Engineer: This site on a bacterial tRNA methyltransferase sets an arginine beside two aspartates, with hydrophobic side chains and exposed loop backbone nearby. An antibody Fv has to accommodate both charges while covering the greasy patches.

The target is: MKSDNQIVLDINGQICPSCLLLTLKELNRVGAAVRDGSTEIVVLTDDRQATSTIPEAVDKMGYTTEVSGSPAGYRIRVFARR

The starting Fv is: VH: EVQLVESGGGLVQPGGSLRLSCAASGYTIDKYQMNWVRQAPGKGLEWVGMIDAEYDYIRYNQKFKDRFTISVDKSKNTLYLQMNSLRAEDTAVYYCARIDETSNRAGFKYWGQGTLVTVSS VL: DIQMTQSPSSLSASVGDRVTITCRASKTVKRYLAWYQQKPGKAPKLLIYSASTLQSGVPSRFSGSGSGTDFTLTISSLQPEDFATYYCQQLRDYSYTFGQGTKVEIK

The predicted pose of the binder on its target:
Amino acid sequence: MKSDNQIVLDINGQICPSCLLLTLKELNRVGAAVRDGSTEIVVLTDDRQATSTIPEAVDKMGYTTEVSGSPAGYRIRVFARR
Amino acid sequence: EVQLVESGGGLVQPGGSLRLSCAASGYTIDKYQMNWVRQAPGKGLEWVGMIDAEYDYIRYNQKFKDRFTISVDKSKNTLYLQMNSLRAEDTAVYYCARIDETSNRAGFKYWGQGTLVTVSS
Amino acid sequence: DIQMTQSPSSLSASVGDRVTITCRASKTVKRYLAWYQQKPGKAPKLLIYSASTLQSGVPSRFSGSGSGTDFTLTISSLQPEDFATYYCQQLRDYSYTFGQGTKVEIK
Repeated sequence: MKSDNQIVLDINGQICPSCLLLTLKELNRVGAAVRDGSTEIVVLTDDRQATSTIPEAVDKMGYTTEVSGSPAGYRIRVFARR
Repeated sequence: EVQLVESGGGLVQPGGSLRLSCAASGYTIDKYQMNWVRQAPGKGLEWVGMIDAEYDYIRYNQKFKDRFTISVDKSKNTLYLQMNSLRAEDTAVYYCARIDETSNRAGFKYWGQGTLVTVSS
Repeated sequence: DIQMTQSPSSLSASVGDRVTITCRASKTVKRYLAWYQQKPGKAPKLLIYSASTLQSGVPSRFSGSGSGTDFTLTISSLQPEDFATYYCQQLRDYSYTFGQGTKVEIK
């Protein structure tokens, strides 16, 4: 089911560390909704390194991530840890 | 030391099939995007497609998407290109290539020596 | 797909000459552009990535410049070992398109 409450952050064309800075900026803006489980962030990126850098950083902040491929690049879901 | 070695090229008739292999050593093949690039005799380089085997992410040059299939066997650390319905214009040297370790946007740092596919009646 | 057009298709130059090769994209590739050198019978060799960053071990006579749609590879003082074909490649999106190549002949 794809009707989850999601905020899409499209960072295609960004290379880390800018990829991480943009993700953290969005988490700072909406983190309360992500932490309470009402929202998740979906990061869209075409930089392979972002699939390691972003999950590593946000895991330390208490979030869970899931990385997958898509026709548009890599997709990183950031959501609440139970 | 990173090394890439292609094999499986040869002579094939139009309409035939061929599977190319690219044996990787010095790294684990699913940790980087892997690419196929071809070069027809006397012509330029043409990107065929890529695979990121960690995430099952595969992209093809649109002109090949229905005839060519890219896959990885992680247990053999080997990249494959399955080519079907071959045509004379598919005659080329086929290279496998790996992205630079810093970014998939930094270009292809490691290349094999290539394997020749000749499609001729 | 983003089309990459190189100019010239070929050139002849003498040892010591400054050589300039251009590459134009059909739409912006920002700075995601690589340059390769290929000698006959060999695989391509990465020279420059991100438009202007030299790959380790590449002589400093090679330089890259440009962003967006217009890019230049320069060899400041051509050497005999620089006889080769040069290719640009865009890495902005997953067509990873190469230019058609520029053959550099020493003479």

Analyst: Every structure and binding verdict here is a computed prediction, not a measurement. Numbering is sequential along each chain, not an antibody scheme. Binder residues are marked heavy or light; the rest are the target's. Each mutant is built on the best design so far, the reference.

Engineer: If heavy R59V/S103R/N104R were built, would it outbind the starting design?

Analyst: Probably not; they are predicted to be about even, so the reference stays. Heavy R59's hydrogen bond to the P71 backbone goes, as do heavy N104's to the D46 and R48 backbone. The pose shifts, and both new arginines only graze D47.

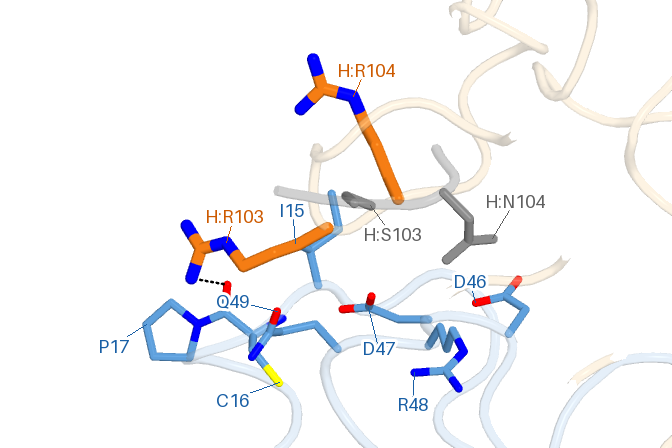
Heavy N104R/S103R near D46, D47 and R48, with old side chains gray, new ones orange and target residues blue. Here and below, any dashes link polar atoms that lie close in one sampled model; only those that persist from model to model count as bonds in the text.

Engineer: Does heavy K31L/Y57I/R105I undermine what the reference does well?

Analyst: Yes, predicted binding falls. Heavy Y57 lies along G69, S70, G73 and Y74, and heavy R105 pairs with D46. Isoleucine offers neither ring nor charge, but without a reliable pose the cause is uncertain.

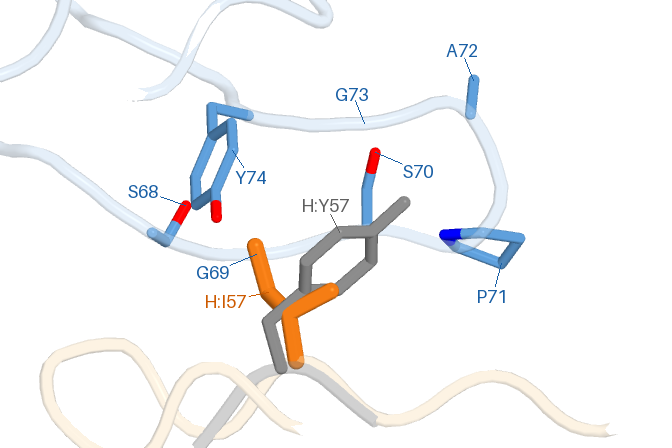
Heavy Y57I, overlaid on the earlier pose, near S70, G73 and Y74.

Engineer: Should I prioritize heavy E54K/T102E/R105K/K109R?

Analyst: Yes, predicted binding rises, making this the reference. Heavy K105 keeps the I15 packing and D46 salt bridge, while heavy position 54 loses its bridge to R48. Heavy E102 only brushes Q49 and heavy R109 makes no lasting contact, so the contacts leave the gain unexplained.

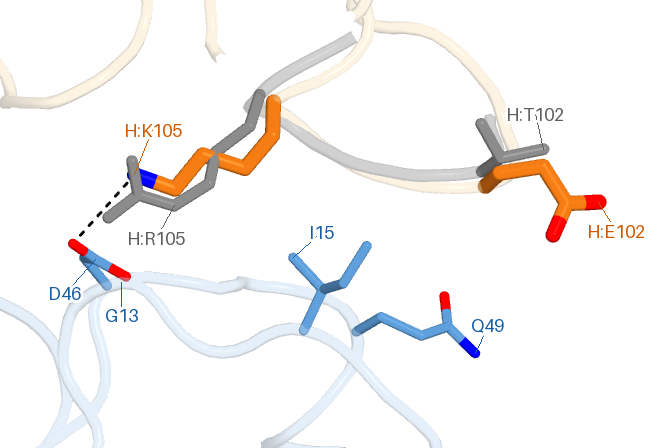
Heavy R105K/T102E near I15, D46 and Q49.

Engineer: Would heavy E101R/S103I with light Y32F beat the reference?

Analyst: Probably not; it is predicted to fall far short, with no dependable pose. The swaps remove hydroxyls that bond to D47 and the G13 backbone, and reverse a charge that has no steady target partner. Their effects can't be separated here.

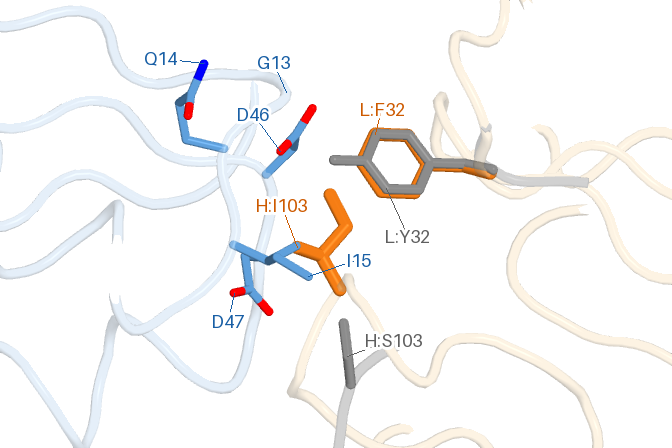
Heavy S103I and light Y32F, overlaid on the earlier pose, near G13, I15 and D47.

Engineer: Does heavy S103G undermine the reference?

Analyst: No, it keeps pace in the predictions, though it isn't carried forward. The serine's hydrogen bond to D47 goes, along with some contacts elsewhere, while heavy Q33, E102 and N104 gain contacts with R48, which may compensate.

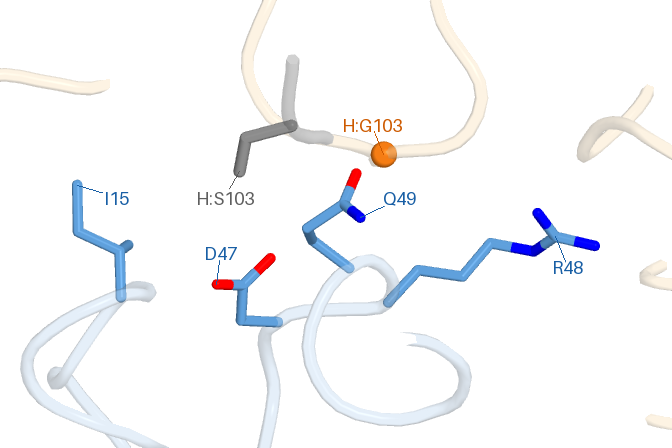
Heavy S103G near D47, R48 and Q49.

Engineer: Should I prioritize light Y32F alone?

Analyst: Yes, modelled binding improves, and it becomes the reference. The hydrogen bond to the G13 backbone disappears, but the ring rests against both G13 and I15. This patch appears to value nonpolar cover, and the earlier failure containing this swap probably involves its heavy partners.

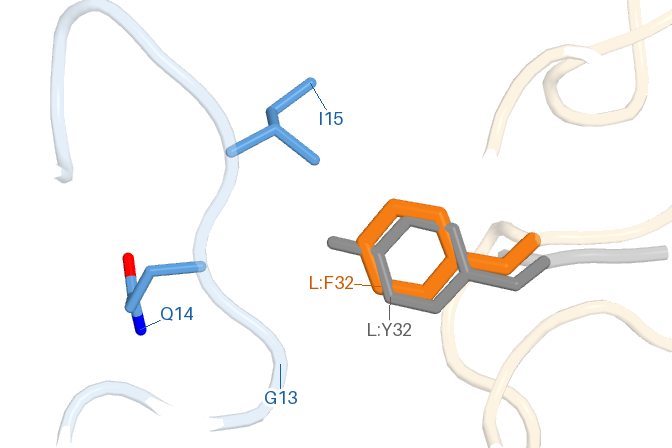
Light Y32F near G13 and I15.

Engineer: If built, would heavy T28S with light R31K/Y94V bind better?

Analyst: Probably not; it is expected to fall short. Of the replaced residues, only light Y94 holds the target, packing against D46 and bonding to its backbone. Valine does neither, perhaps for lack of reach, and heavy Y57 also loses its backbone bonds.

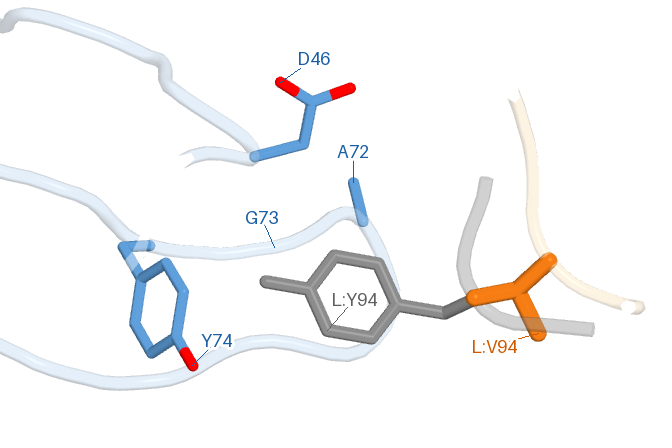
Light Y94V near D46, G73 and Y74.

Engineer: Does heavy Y55R undercut the reference?

Analyst: Yes, predicted binding drops sharply, and no trustworthy pose remains. The tyrosine covers T51, V67 and Y74. That largely nonpolar surface probably suits a ring better than a flexible cation, especially with R48 nearby.

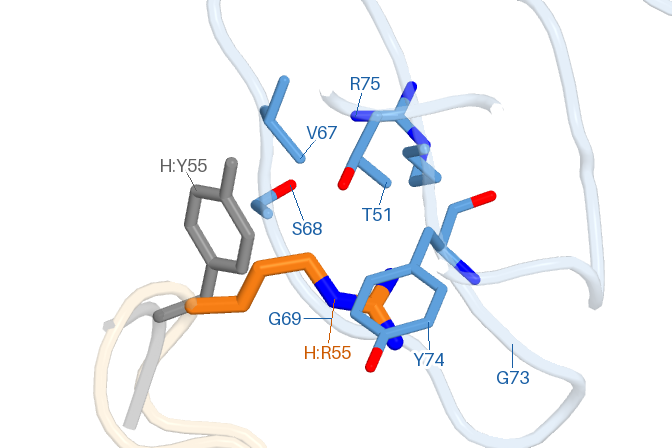
Heavy Y55R, overlaid on the earlier pose, near T51, V67 and Y74.

Engineer: Does light D93S deserve priority?

Analyst: No, computed binding falls. Neither side chain steadily touches the target, yet heavy Y57 and R59 lose their hydrogen bonds to the backbone of S70, P71 and G73. The effect seems indirect.

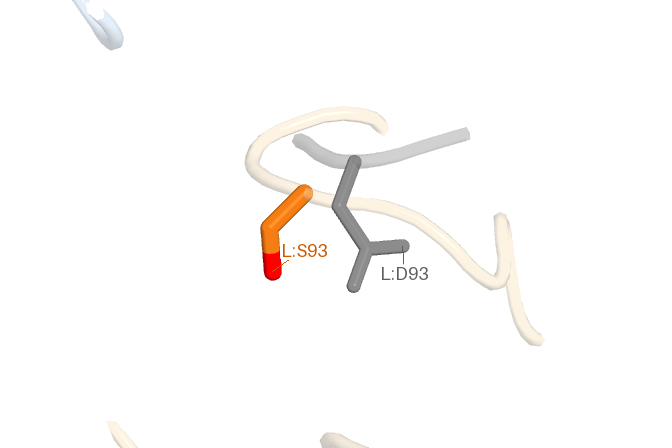
Light D93S, with no target residue close enough to draw.

Engineer: Would light F32Y/R92L/Y94F/S95P outdo the reference?

Analyst: Probably not; the prediction is far worse. Light Y32 regains its G13 bond, but D46 loses its salt bridge with light R92 and its contacts with light Y94. Proline might also reshape the loop, though no swap is isolated.

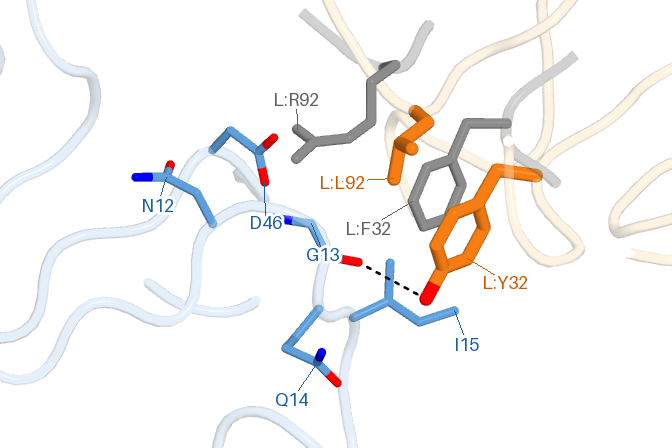
Light F32Y/R92L near G13, I15 and D46.

Engineer: Does heavy Q33T/I99G/K105Y undermine the interface?

Analyst: Yes, severely, in the model. Heavy Q33's hydrogen bond to Y74 and heavy I99's packing against R48 vanish. Heavy Y105 still covers I15 but, being neutral, cannot form the D46 salt bridge. Any of these losses could contribute.

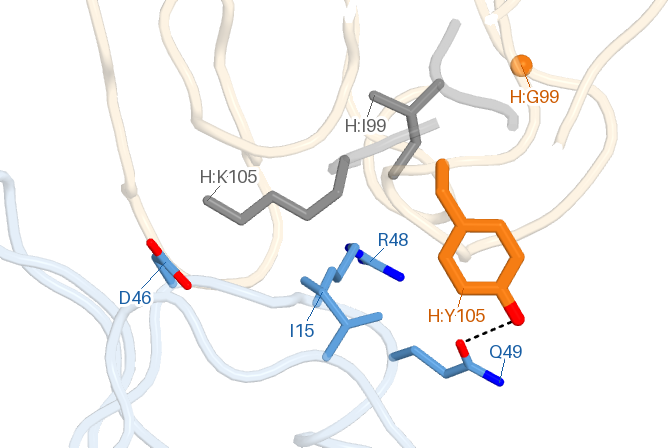
Heavy K105Y/I99G near I15, D46 and R48.

Engineer: Should I prioritize heavy Q33F/Y57D/S103L with light K30I?

Analyst: No, expected binding is far weaker, with no credible pose. Nonpolar side chains replace hydrogen-bonding partners of Y74, D47 and G13, while a short acid replaces the ring lying against G73 and Y74. Either change in character could be costly.

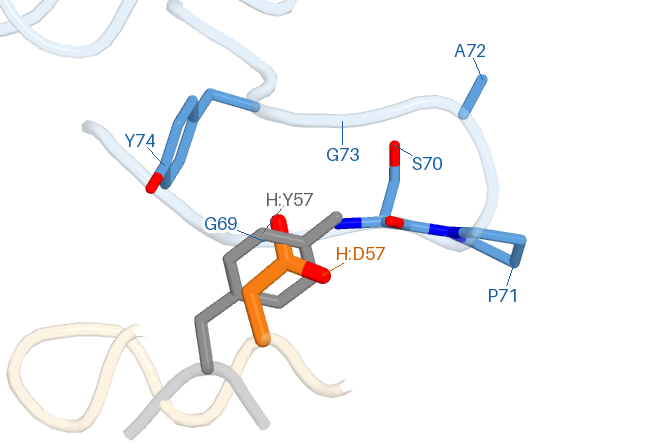
Heavy Y57D near S70, G73 and Y74.

Engineer: Assuming heavy Y32R/Y55D/Y57V were made, would it beat the reference?

Analyst: Probably not; it is predicted to trail far behind, its placement unresolved. Heavy Y32 only skims R48, but the other two rings both lean on Y74. Losing heavy Y55 is a plausible cause, given its single swap.

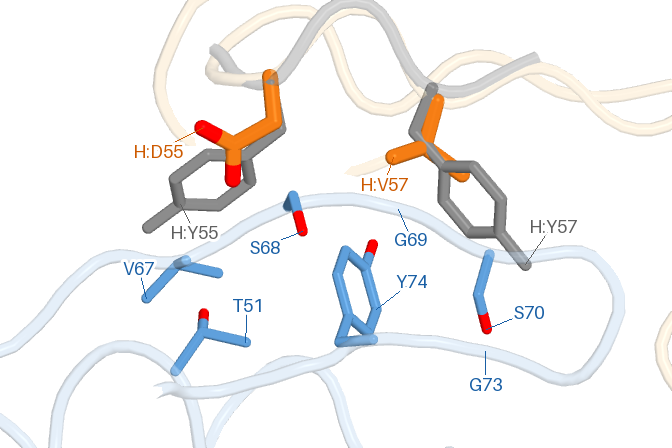
Heavy Y57V/Y55D, overlaid on the earlier pose, near T51, V67 and Y74.

Engineer: Does heavy I99T with light R31K/R92D undermine the reference?

Analyst: No, it builds on it in the predictions and becomes the new reference. The contacts don't explain why: heavy position 99 stops packing against R48, and light position 92 trades a salt bridge with D46 for a like charge beside it.

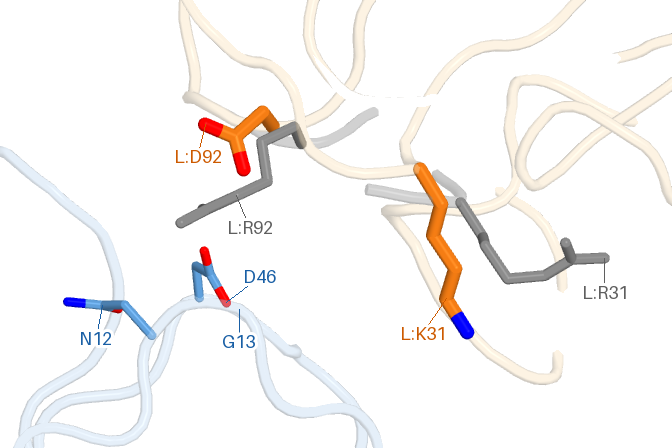
Light R92D/R31K near G13 and D46.

Engineer: Is heavy Y57M/A106S with light Y94F worth prioritizing?

Analyst: Yes, predicted binding rises, and all three swaps enter the reference. Heavy M57 packs against G73 and Y74, and light F94 against D46 and G73, so the tyrosines' backbone hydrogen bonds appear dispensable here. Heavy S106 has no steady contact. Elsewhere, heavy R59 gains a bond to the S70 backbone and heavy E102 settles against R48, which may help.

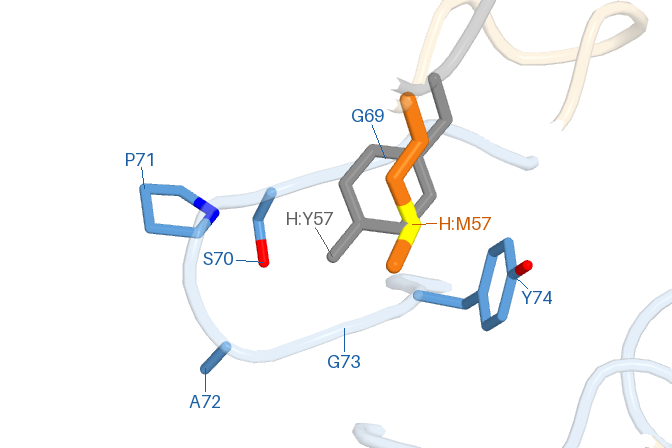
Heavy Y57M near S70, G73 and Y74.

Engineer: Would heavy N104G/K105S with light K31H/D92E bind better?

Analyst: Probably not; modelled binding is much poorer, and the pose is unreliable. In the reference, heavy N104 bonds to the D46 and R48 backbone, while heavy K105 covers I15 and pairs with D46. Shortening both plausibly strips that loop of its grip.

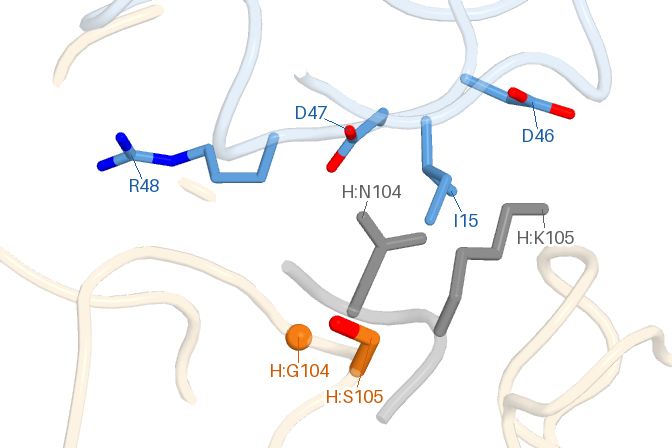
Heavy K105S/N104G near I15, D46 and R48.

Engineer: Does heavy D30Q/Q33Y/E102Q/S103K erode what the reference does well?

Analyst: Yes, the predicted loss is large, with no settled pose. Heavy E102 pairs with R48 and bonds to S52, and glutamine cannot keep the salt bridge. Bulkier residues also replace the partners of Y74 and D47, so the cause stays open.

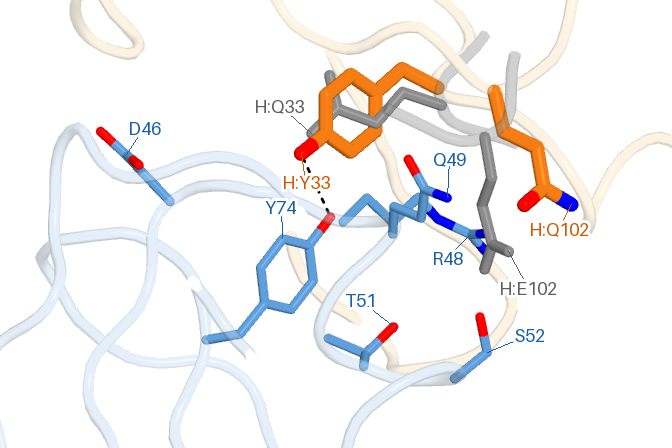
Heavy E102Q/Q33Y near R48, S52 and Y74.

Engineer: Should I prioritize heavy M57Y/E102S/K105H?

Analyst: No, computed binding falls steeply. Heavy Y57 recovers its S70 backbone bond, but heavy S102 lets go of R48 and S52, and heavy H105 offers D46 a hydrogen bond in place of a salt bridge. Losing both charge pairs is a likely explanation.

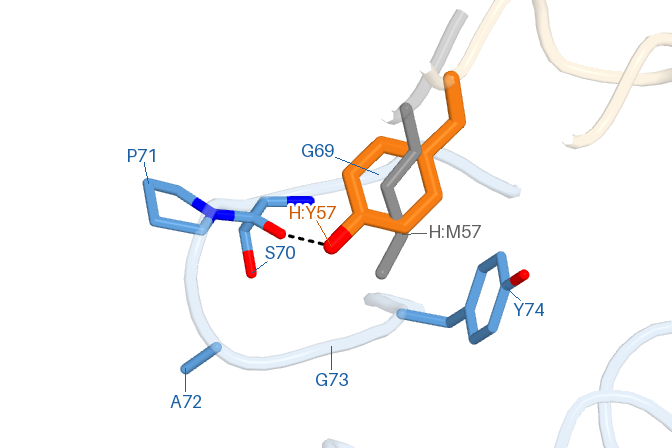
Heavy M57Y near G69, S70 and Y74.

Engineer: Which design comes out best overall?

Analyst: The one carrying heavy E54K/Y57M/I99T/T102E/R105K/A106S/K109R and light R31K/Y32F/R92D/Y94F. It is predicted to bind far better than the start, with a confidently modelled interface.

Its sequence is: VH: EVQLVESGGGLVQPGGSLRLSCAASGYTIDKYQMNWVRQAPGKGLEWVGMIDAKYDMIRYNQKFKDRFTISVDKSKNTLYLQMNSLRAEDTAVYYCARTDEESNKSGFRYWGQGTLVTVSS VL: DIQMTQSPSSLSASVGDRVTITCRASKTVKKFLAWYQQKPGKAPKLLIYSASTLQSGVPSRFSGSGSGTDFTLTISSLQPEDFATYYCQQLDDFSYTFGQGTKVEIK

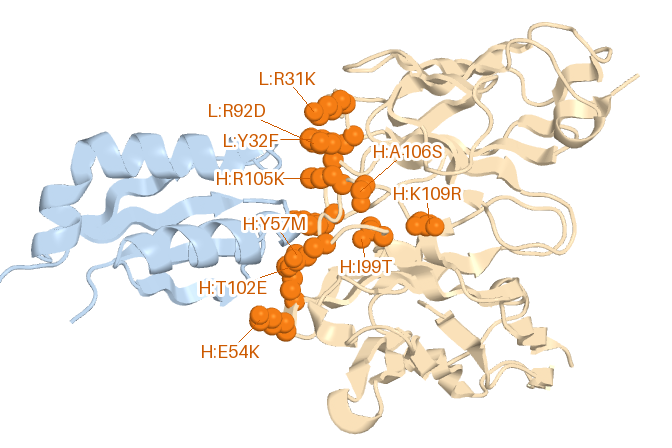
The whole final complex, with the target pale blue, the binder pale orange and side chains that differ from the start as orange spheres.

Engineer: So what does this target want from a binder?

Analyst: The predictions favor acids at heavy 52 and 102 around R48, and a long cation at heavy 105 that covers I15 while pairing with D46. They favor tyrosine at heavy 55 over T51, V67 and Y74, and phenylalanine at light 32 against G13 and I15. Single swaps support those two rings; the other preferences rest on contacts and combined swaps.

Methionine at heavy 57 and phenylalanine at light 94 supply packing around G73, while heavy Q33, R59 and N104 add hydrogen bonds. The predictions argue against charge at heavy 55, neutral residues replacing heavy E102 or K105, and serine in place of light D93, even though that aspartate makes no steady contact.